Designing a minibinder against CheW

The target is the chemotaxis protein CheW from Clostridium.

Target sequence: MKKVLTFYLGQTLFGIELDLVKEITRNIEYTSVFGAKNYIKGLMNLRGNIITIFDLSAIVGEECNKENIRTKCVVLKSNFEDSDNIGFLVDKTGEVIDVKEEDFCELPQNTGESKGKYISSVINLEKEFLRMLNLRRIYNIETLEGMNK

Starting binder sequence: MSRRRFSAEELERMRRQVERQYRRIKRRYKFGSKEGRFKLHGLEIRVQLVIAVIKQALARVRDERERRRLLRILEDLERLYRRIRRRRRRQ

Co-folded model of the target and the binder:
Amino acid sequence: MKKVLTFYLGQTLFGIELDLVKEITRNIEYTSVFGAKNYIKGLMNLRGNIITIFDLSAIVGEECNKENIRTKCVVLKSNFEDSDNIGFLVDKTGEVIDVKEEDFCELPQNTGESKGKYISSVINLEKEFLRMLNLRRIYNIETLEGMNK
Amino acid sequence: MSRRRFSAEELERMRRQVERQYRRIKRRYKFGSKEGRFKLHGLEIRVQLVIAVIKQALARVRDERERRRLLRILEDLERLYRRIRRRRRRQ
């Protein structure tokens, strides 16, 4: 069993392993960075620490309804023992759910696959599909995008 | 969710944070290791973003003392960025 934090972008349900989440905050203010890559919203100062705000909609290709309003920031732990974190603005958080490891249906992570490279697996919940983020690929987005220059 | 501006003090703090992160990566990971390369890539992105924010602040600053302070912060970060790029190319 793994615990998964669920959240929405528009009507689409996404998830990440709860163990990777540092905190969820209602602080959604950030500084936009002109000229940044399209997958970067900007930088947030959270209690003296810089958080890089990724544009998850741009990364996964999900269009947001114009009336959708980001309400939370999901801040991730550093998997690498540092306090330097990334975050995503989300429309709302869902429930934390338990997912059996056999229910993770891994997607192929081949070079050149466009839509699947940032989603590691899809889990069929009774009423909707849960798309699990591939954080390793998201952290490497600059390298992956640069390969197609 | 808007155009929040960072003060020069906040930007100096960010500079110190990324410099500490670079030293920590060098200390904790063997040269060329998979995890070291991964963390160094993430740090390069963060340094580029802080540089971009400082350049935005420089475009708007009116006070000469603050401008000089921001330029020094920028110079330090550009040196760090070049060191990070050099180290990544060697791996």

Every structure and every effect on binding described here is a computational prediction, and none has been measured.

1. The first step is Ile25Val + His41Met. Binder Ile25, in helix 1, has no lasting contact with the target, while His41, in helix 2, rests against target Glu142. The modelled interaction is essentially unchanged, so the starting design remains the incumbent, the best design so far and the basis for the next step. Met41 lies against target Thr143 instead, and binder Arg24 trades its salt bridge to Asp82 for packing on Glu81. These shifts may roughly cancel.

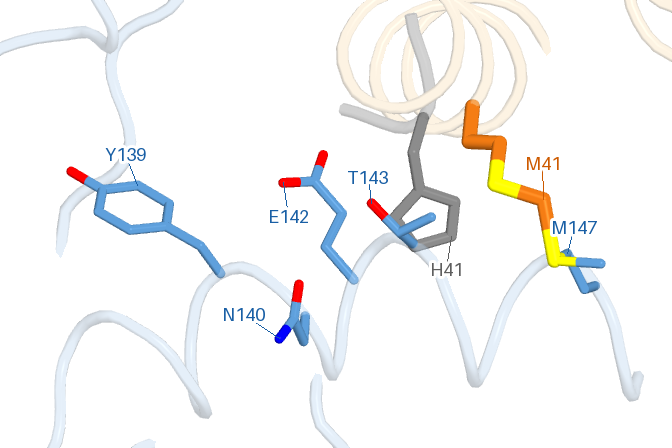
His41Met near target Glu142 and Thr143, with the old side chain in gray, the new one in orange and target residues in blue. Each close-up shows one of several predicted models, with close polar atoms joined by dashes; the discussion ignores those that don't recur across predictions.

2. Leu49Ile alters a helix 2 residue nestled among target Val33, Ile40 and Leu43. The modelled interaction gets weaker, and Leu49 stays. The variant cannot be placed reliably on the target, so its contacts are unknown. Isoleucine is similarly hydrophobic but branches closer to the backbone, which suggests that shape matters here.

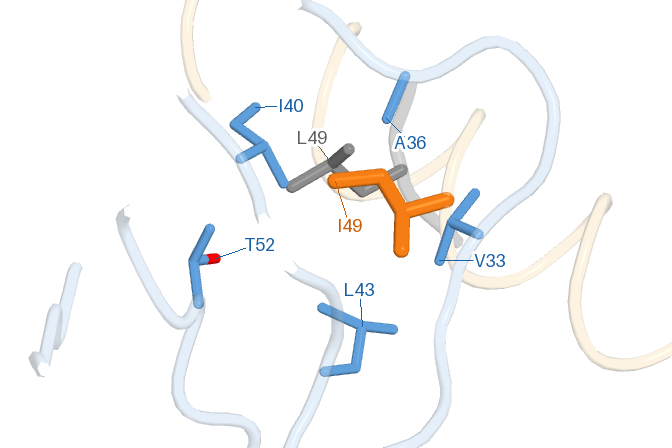
Leu49Ile with target Val33, Ile40 and Leu43.

3. Lys39Tyr + Arg88Tyr replaces a helix 2 lysine that leans on target Phe80 and a helix 3 arginine with no regular target partner. The result is a weaker modelled interaction, and neither change is kept. No dependable binding arrangement emerges, so contacts cannot explain the loss. Removing positive charge near an acidic target loop is one possible cause.

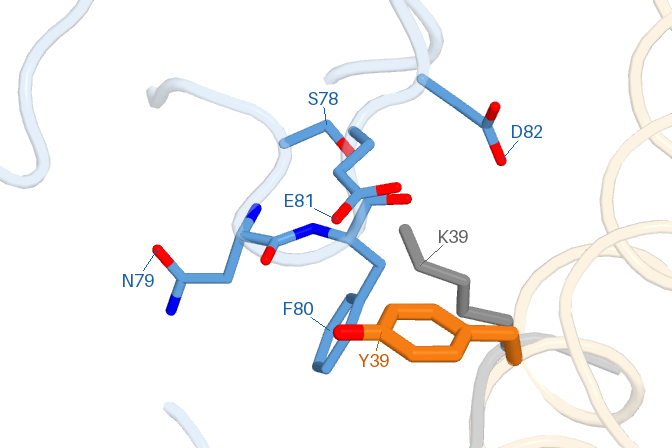
Lys39Tyr, overlaid on the incumbent's pose, near target Phe80, Glu81 and Asp82.

4. Gly42Arg adds a side chain at a helix 2 position that has no steady contact with the target. The modelled interaction gets stronger, and this variant becomes the incumbent. Arg42 lies against target Tyr139, and binder Arg46 gains a hydrogen bond to the backbone of target Ile50. Arginine probably helps by reaching across a gap, and replacing glycine may also steady the helix.

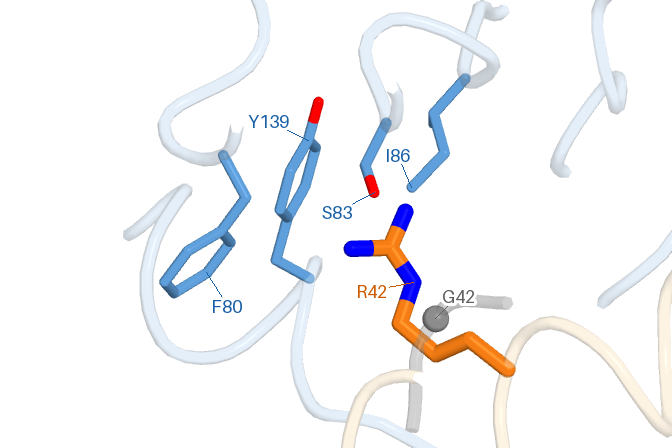
Gly42Arg with target Phe80, Ile86 and Tyr139.

5. Next comes Arg3Asn + Gln21Arg. Arg3, in the binder's N-terminal loop, grazes target Tyr30, Ser32 and Phe34, and Gln21, in helix 1, just reaches target Asp82. Together the changes strengthen the modelled interaction, and both carry forward. Asn3 hydrogen-bonds to the backbone of target Ser32, while binder Arg4 gains a backbone-to-backbone bond with Tyr30. Arg21 packs against target Ser83, bonds to its backbone and forms a salt bridge with Asp84. Both sites turn glancing contacts into defined polar ones, so either could account for the gain.

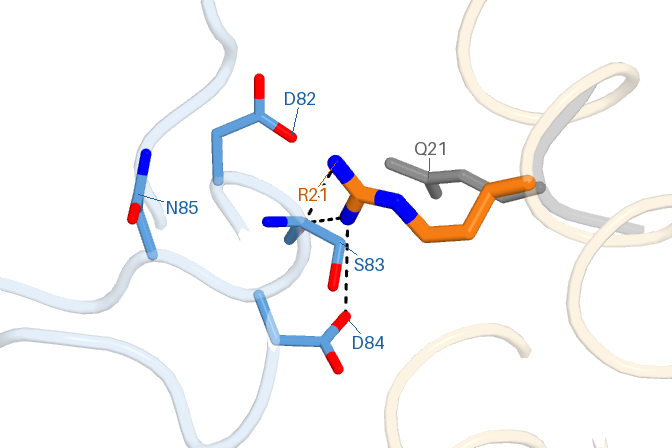
Gln21Arg beside target Asp82, Ser83 and Asp84.

6. Asn3Tyr + Phe6Gln + His41Tyr involves Asn3, bonded to the backbone of target Ser32; loop residue Phe6, spread over target Thr31, Leu43, Met44 and Asn45; and His41, on target Glu142. The modelled interaction becomes much weaker, and the incumbent stands. Tyr41 reaches further, to target Gly146 and Met147, but Tyr3 loses the hydrogen bond and Gln6 engages only Thr31. Binder Arg4 and Glu10 also lose hydrogen bonds. Losing the aromatic packing at position 6 is a plausible cause, though it is not tested separately.

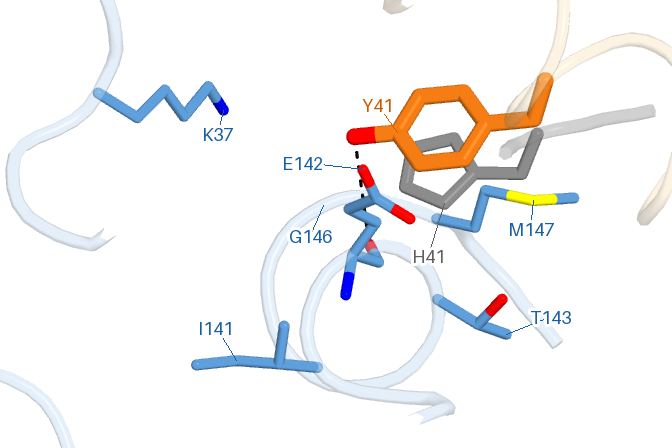
His41Tyr with target Glu142, Gly146 and Met147.

7. In Ser2Pro + His41Phe, the binder's loop serine starts out against target Glu29 and its histidine against Glu142. This pair weakens the modelled interaction and is dropped. Phe41 covers target Glu142 and Thr143, whereas Pro2 only brushes Glu29 and Tyr30. Proline restricts the backbone and may suit this loop poorly, even though binder Met1 and Arg13 pick up contacts.

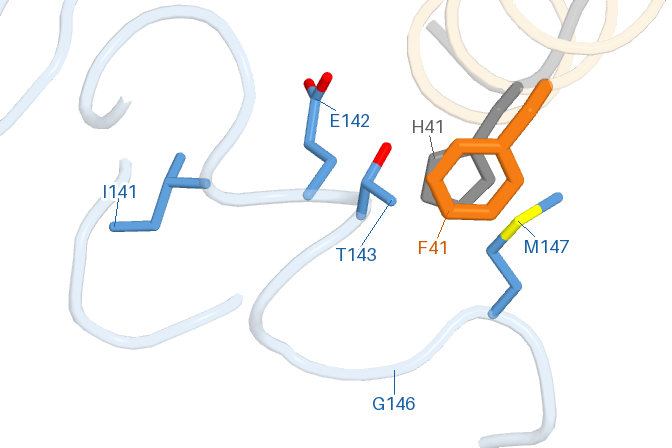
His41Phe with target Glu142 and Thr143.

8. His41Phe + Arg46Leu + Ala52Thr lies wholly in helix 2. His41 touches target Glu142, Arg46 rests on target Ile50 and bonds to its backbone, and Ala52 skims target Val33 and Met147. The modelled interaction gets stronger, and all three changes enter the incumbent. Phe41 and Leu46 keep the packing of their predecessors, and binder Thr52 settles against Val33. Binder Lys39 gains a hydrogen bond to target Ser83, while Arg21 loses its salt bridge. A better fit to the hydrophobic Ile50 and Val33 may explain the gain. Phe41 has now appeared in both a loss and a gain, so its own effect is uncertain.

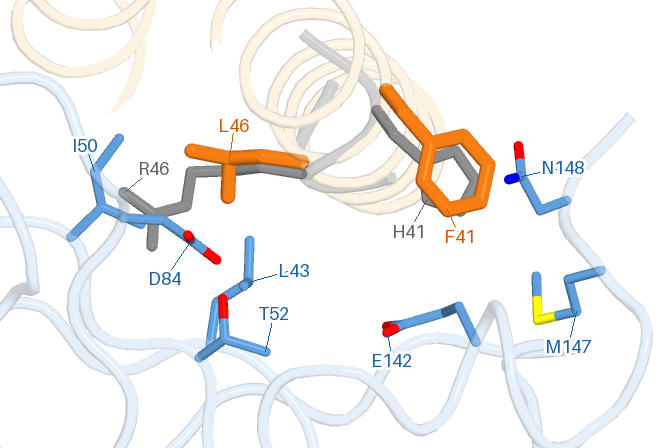
Arg46Leu and His41Phe with target Ile50, Asp84 and Glu142.

9. Arg24Phe + Val53Ala changes a helix 1 residue lying on target Asp82 and a helix 2 residue lying on target Thr31. A weaker modelled interaction follows, leaving the incumbent in place. Phe24 shifts to target Glu81, and Ala53 makes no lasting contact. Binder Asn3 and Arg21 gain polar contacts, but these apparently do not offset shortening the valine, removing a positive charge beside acidic residues, or both.

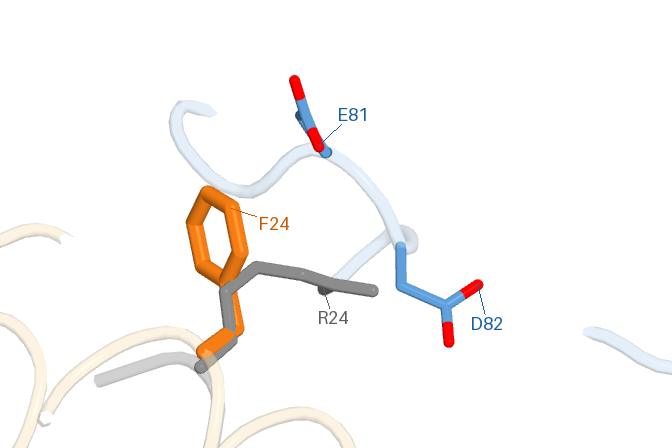
Arg24Phe beside target Glu81 and Asp82.

10. Ser2Trp + Phe41Leu replaces a serine that now touches target Tyr30 and bonds to its backbone, along with the ring on target Glu142. The modelled interaction weakens, and both changes are discarded. Trp2 makes a backbone hydrogen bond to target Ser32 instead, and Leu41 has no steady partner. Binder Arg21 and Lys39 also lose contacts with the target's acidic loop. Either a rearranged N-terminus or leucine's shorter reach could be responsible.

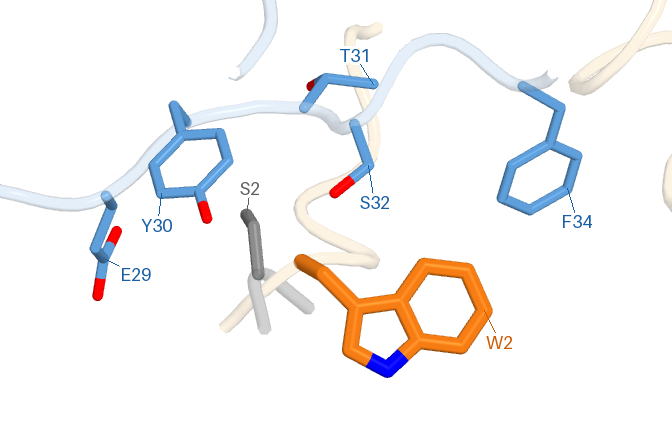
Ser2Trp with target Glu29, Tyr30 and Ser32.

11. The next pair is Arg4Lys + Met14Arg. Loop residue Arg4 lies along target Glu29 and Tyr30 and makes a backbone hydrogen bond to Thr31, while Met14, in helix 1, covers target Ile50. The modelled interaction is far weaker, so the incumbent is retained. The prediction gives no trustworthy placement from which to read contacts. Putting a charge against hydrophobic Ile50 may be costly, but the lysine could contribute too.

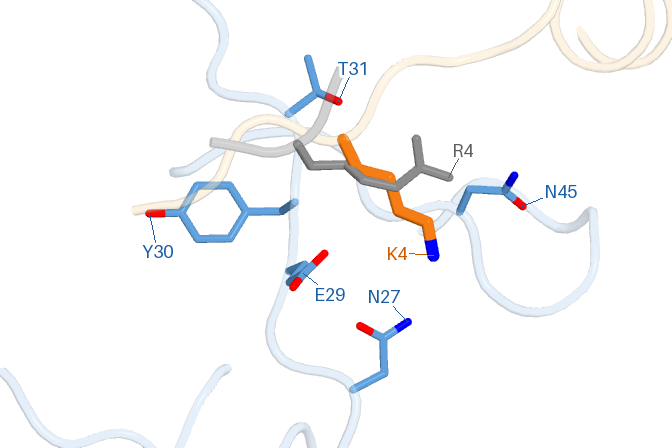
Arg4Lys with target Glu29, Tyr30 and Thr31.

12. Arg42Gln changes a binder residue that by now forms salt bridges with target Asp84 and Glu142. On its own, it makes the modelled interaction much weaker, and Arg42 stays. Gln42 scarcely reaches target Asp84 and Tyr139, and binder Arg21 and Arg24 both lose their packing on Asp82. Glutamine is shorter and neutral, so this position probably depends on arginine's reach and charge.

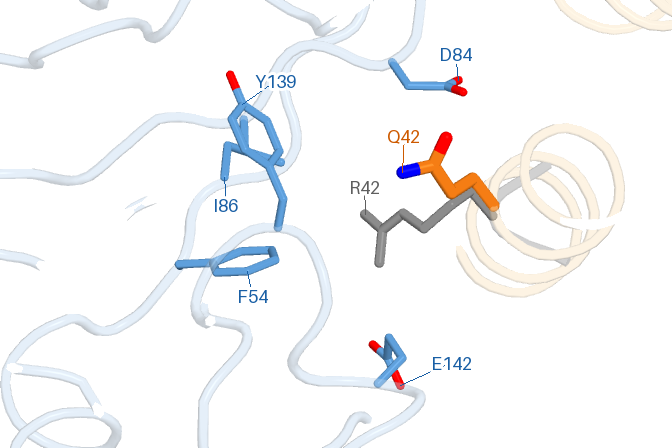
Arg42Gln with target Asp84, Tyr139 and Glu142.

13. Met14Leu exchanges the binder methionine on target Ile50 for another hydrophobic residue. The modelled interaction gets weaker, and the change is set aside. Leu14 still touches Ile50, but binder Gln17 no longer does, and binder Phe6 loses target Met44. The flexible, unbranched methionine may let its neighbors fit more closely.

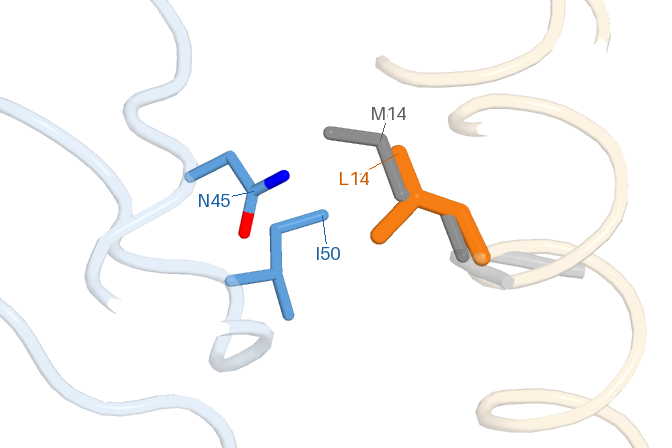
Met14Leu with target Asn45 and Ile50.

14. Arg21Tyr + Ile45Arg acts on Arg21, which lies against target Asp82 and Asp84, and on Ile45, in helix 2, which lies against target Glu142. The modelled interaction grows stronger, giving a new incumbent. Tyr21 runs along target Glu81 through Asp84 and bonds to the Ser83 backbone, while Arg45 adds a salt bridge to Glu142. Binder Arg24 and Arg28 gain polar contacts with the acidic loop, although Glu10 and Gln17 lose hydrogen bonds elsewhere. Broader coverage of the loop and better charge pairing may both contribute.

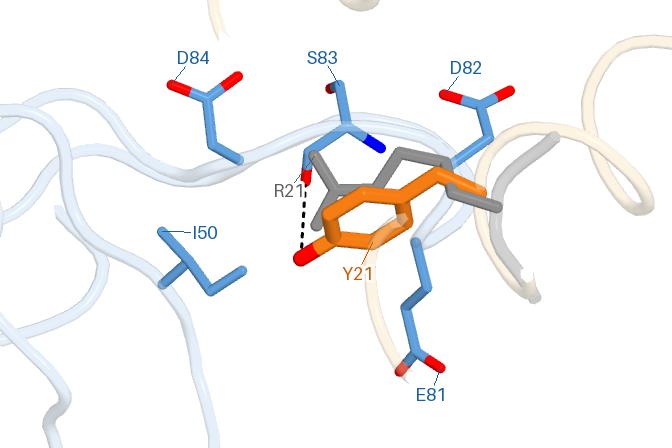
Arg21Tyr alongside target Glu81, Asp82, Ser83 and Asp84.

15. Asn3Ser + Tyr21Trp + Leu49Phe alters the asparagine bonded to target Ser32, the tyrosine along the acidic loop, and the leucine among target Val33, Ile40 and Leu43. The modelled interaction comes out weaker, and none of the changes is adopted. Ser3 merely grazes target Tyr30. Trp21 extends to target Ile50 and Phe49 to target Ala36, but binder Arg28 and Tyr29 lose their polar links to Asp82. The larger rings find new partners, yet the lost hydrogen bonds and salt bridge may matter more.

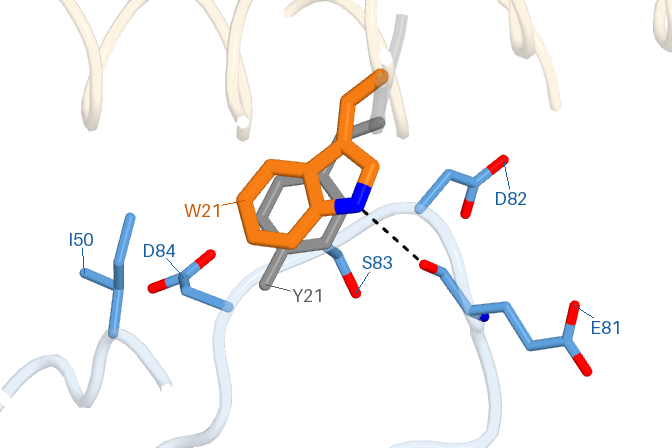
Tyr21Trp with target Ile50 and Glu81 through Asp84.

16. Phe38Tyr adds a hydroxyl to a helix 2 ring resting on target Asn140. The modelled interaction stays about the same, and the incumbent keeps Phe38. Tyr38 bonds to the backbone of target Tyr139 and touches Thr143. The new hydrogen bond may only repay the cost of taking the hydroxyl out of water.

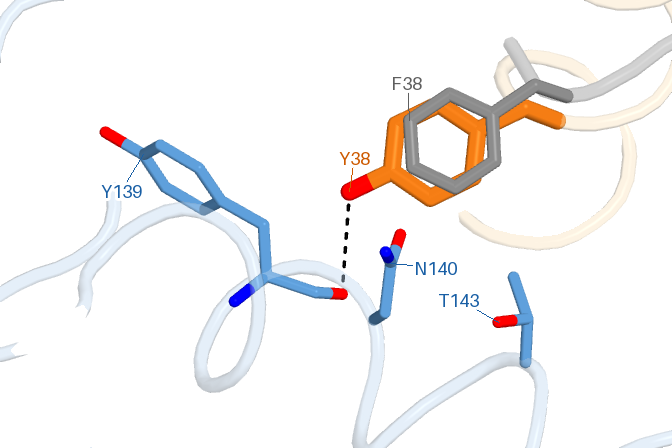
Phe38Tyr with target Tyr139, Asn140 and Thr143.

17. Met14Tyr + Leu49Gly replaces the methionine on target Ile50 and the leucine on target Val33, Ile40 and Leu43. The modelled interaction weakens sharply, and the incumbent holds. Tyr14 keeps Ile50 and adds target Asn45, but Gly49 hardly meets the hydrophobic patch, and binder Tyr21 and Arg24 lose packing on the acidic loop. Leaving that patch uncovered is a likely cause, although the tyrosine's share is unknown.

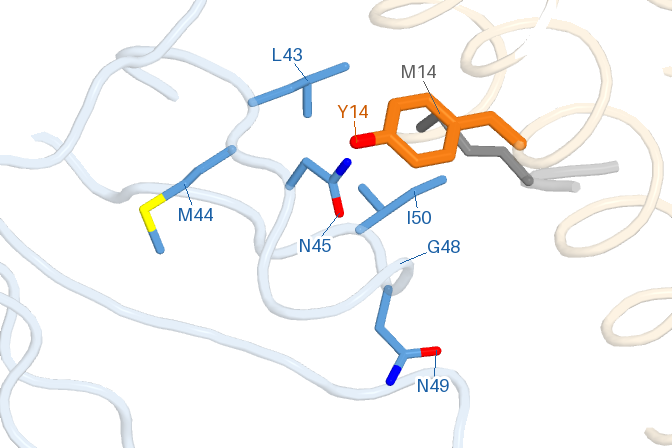
Met14Tyr with target Asn45, Gly48 and Ile50.

18. Arg42Asn + Leu46Lys changes the arginine paired with target Asp84 and the leucine touching target Ile50 and Asp84. The modelled interaction gets weaker, and the pair is not kept. Asn42 touches Asp84 without a salt bridge. Lys46 bonds to the backbones of target Ile50 and Asn85, while binder Asn3 and Tyr21 lose hydrogen bonds to the target backbone. A positive charge one helical turn away seems unable to stand in for Arg42.

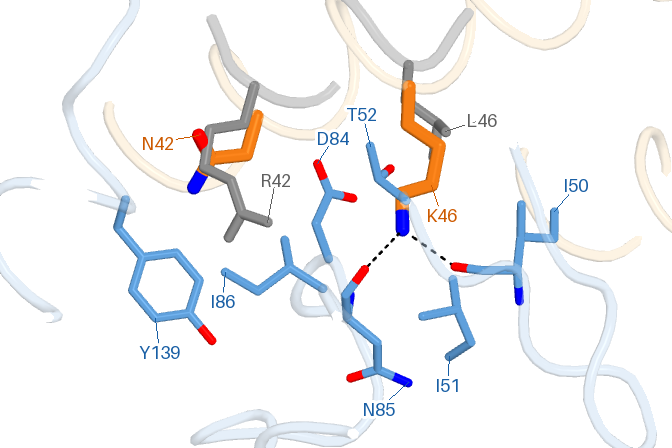
Leu46Lys and Arg42Asn with target Ile50, Asp84 and Asn85.

The best design overall is the incumbent from step 14. It differs from the start by Arg3Asn + Gln21Tyr + His41Phe + Gly42Arg + Ile45Arg + Arg46Leu + Ala52Thr. Its modelled interaction is far stronger than that of the starting design, and its interface is predicted with confidence.

Final binder sequence: MSNRRFSAEELERMRRQVERYYRRIKRRYKFGSKEGRFKLFRLERLVQLVITVIKQALARVRDERERRRLLRILEDLERLYRRIRRRRRRQ

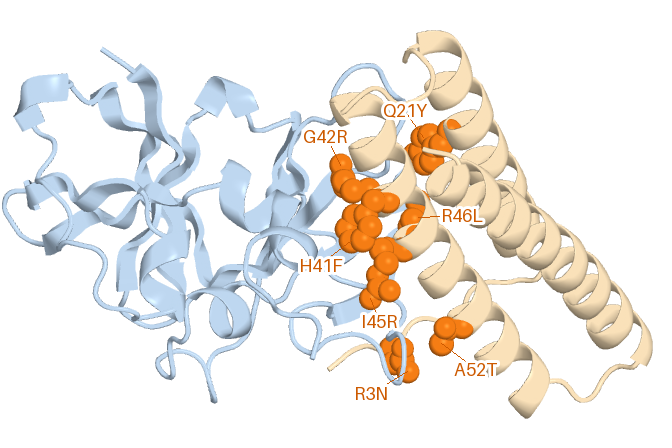
The whole final complex, with the target in pale blue, the binder in pale orange and side chains that differ from the start as orange spheres.

The predictions favor positive charge facing the target's Glu81, Asp82, Asp84 and Glu142. Binder Arg42 has the clearest support, since introducing it alone helps and replacing it alone with glutamine costs a great deal. Binder Arg24, Arg28, Lys39 and Arg45 meet the same acidic surfaces, with Tyr21 lying along the loop and Phe41 against target Glu142. The evidence for most of these comes from combined changes, and for Arg28 from contacts alone.

On the target's hydrophobic surface, the predictions favor particular nonpolar shapes: binder Leu49 on Val33, Ile40 and Leu43, binder Met14 and Leu46 on Ile50, and binder Phe6 across Leu43 to Asn45. Even the conservative Leu49Ile and Met14Leu weaken the modelled interaction. Along target Tyr30 to Phe34, binder Asn3, Arg4 and Gln56 supply hydrogen bonds, while binder Thr52 and Val53 add packing.

The predictions argue against shorter, neutral side chains at binder position 42 and against reshaping positions 14 and 49. With less certainty, they also disfavor a polar residue at position 6, proline or tryptophan at position 2, and aromatic replacements for Arg24 or Lys39. Extra contacts from a larger side chain are no assurance of stronger predicted binding when existing contacts are lost along the way.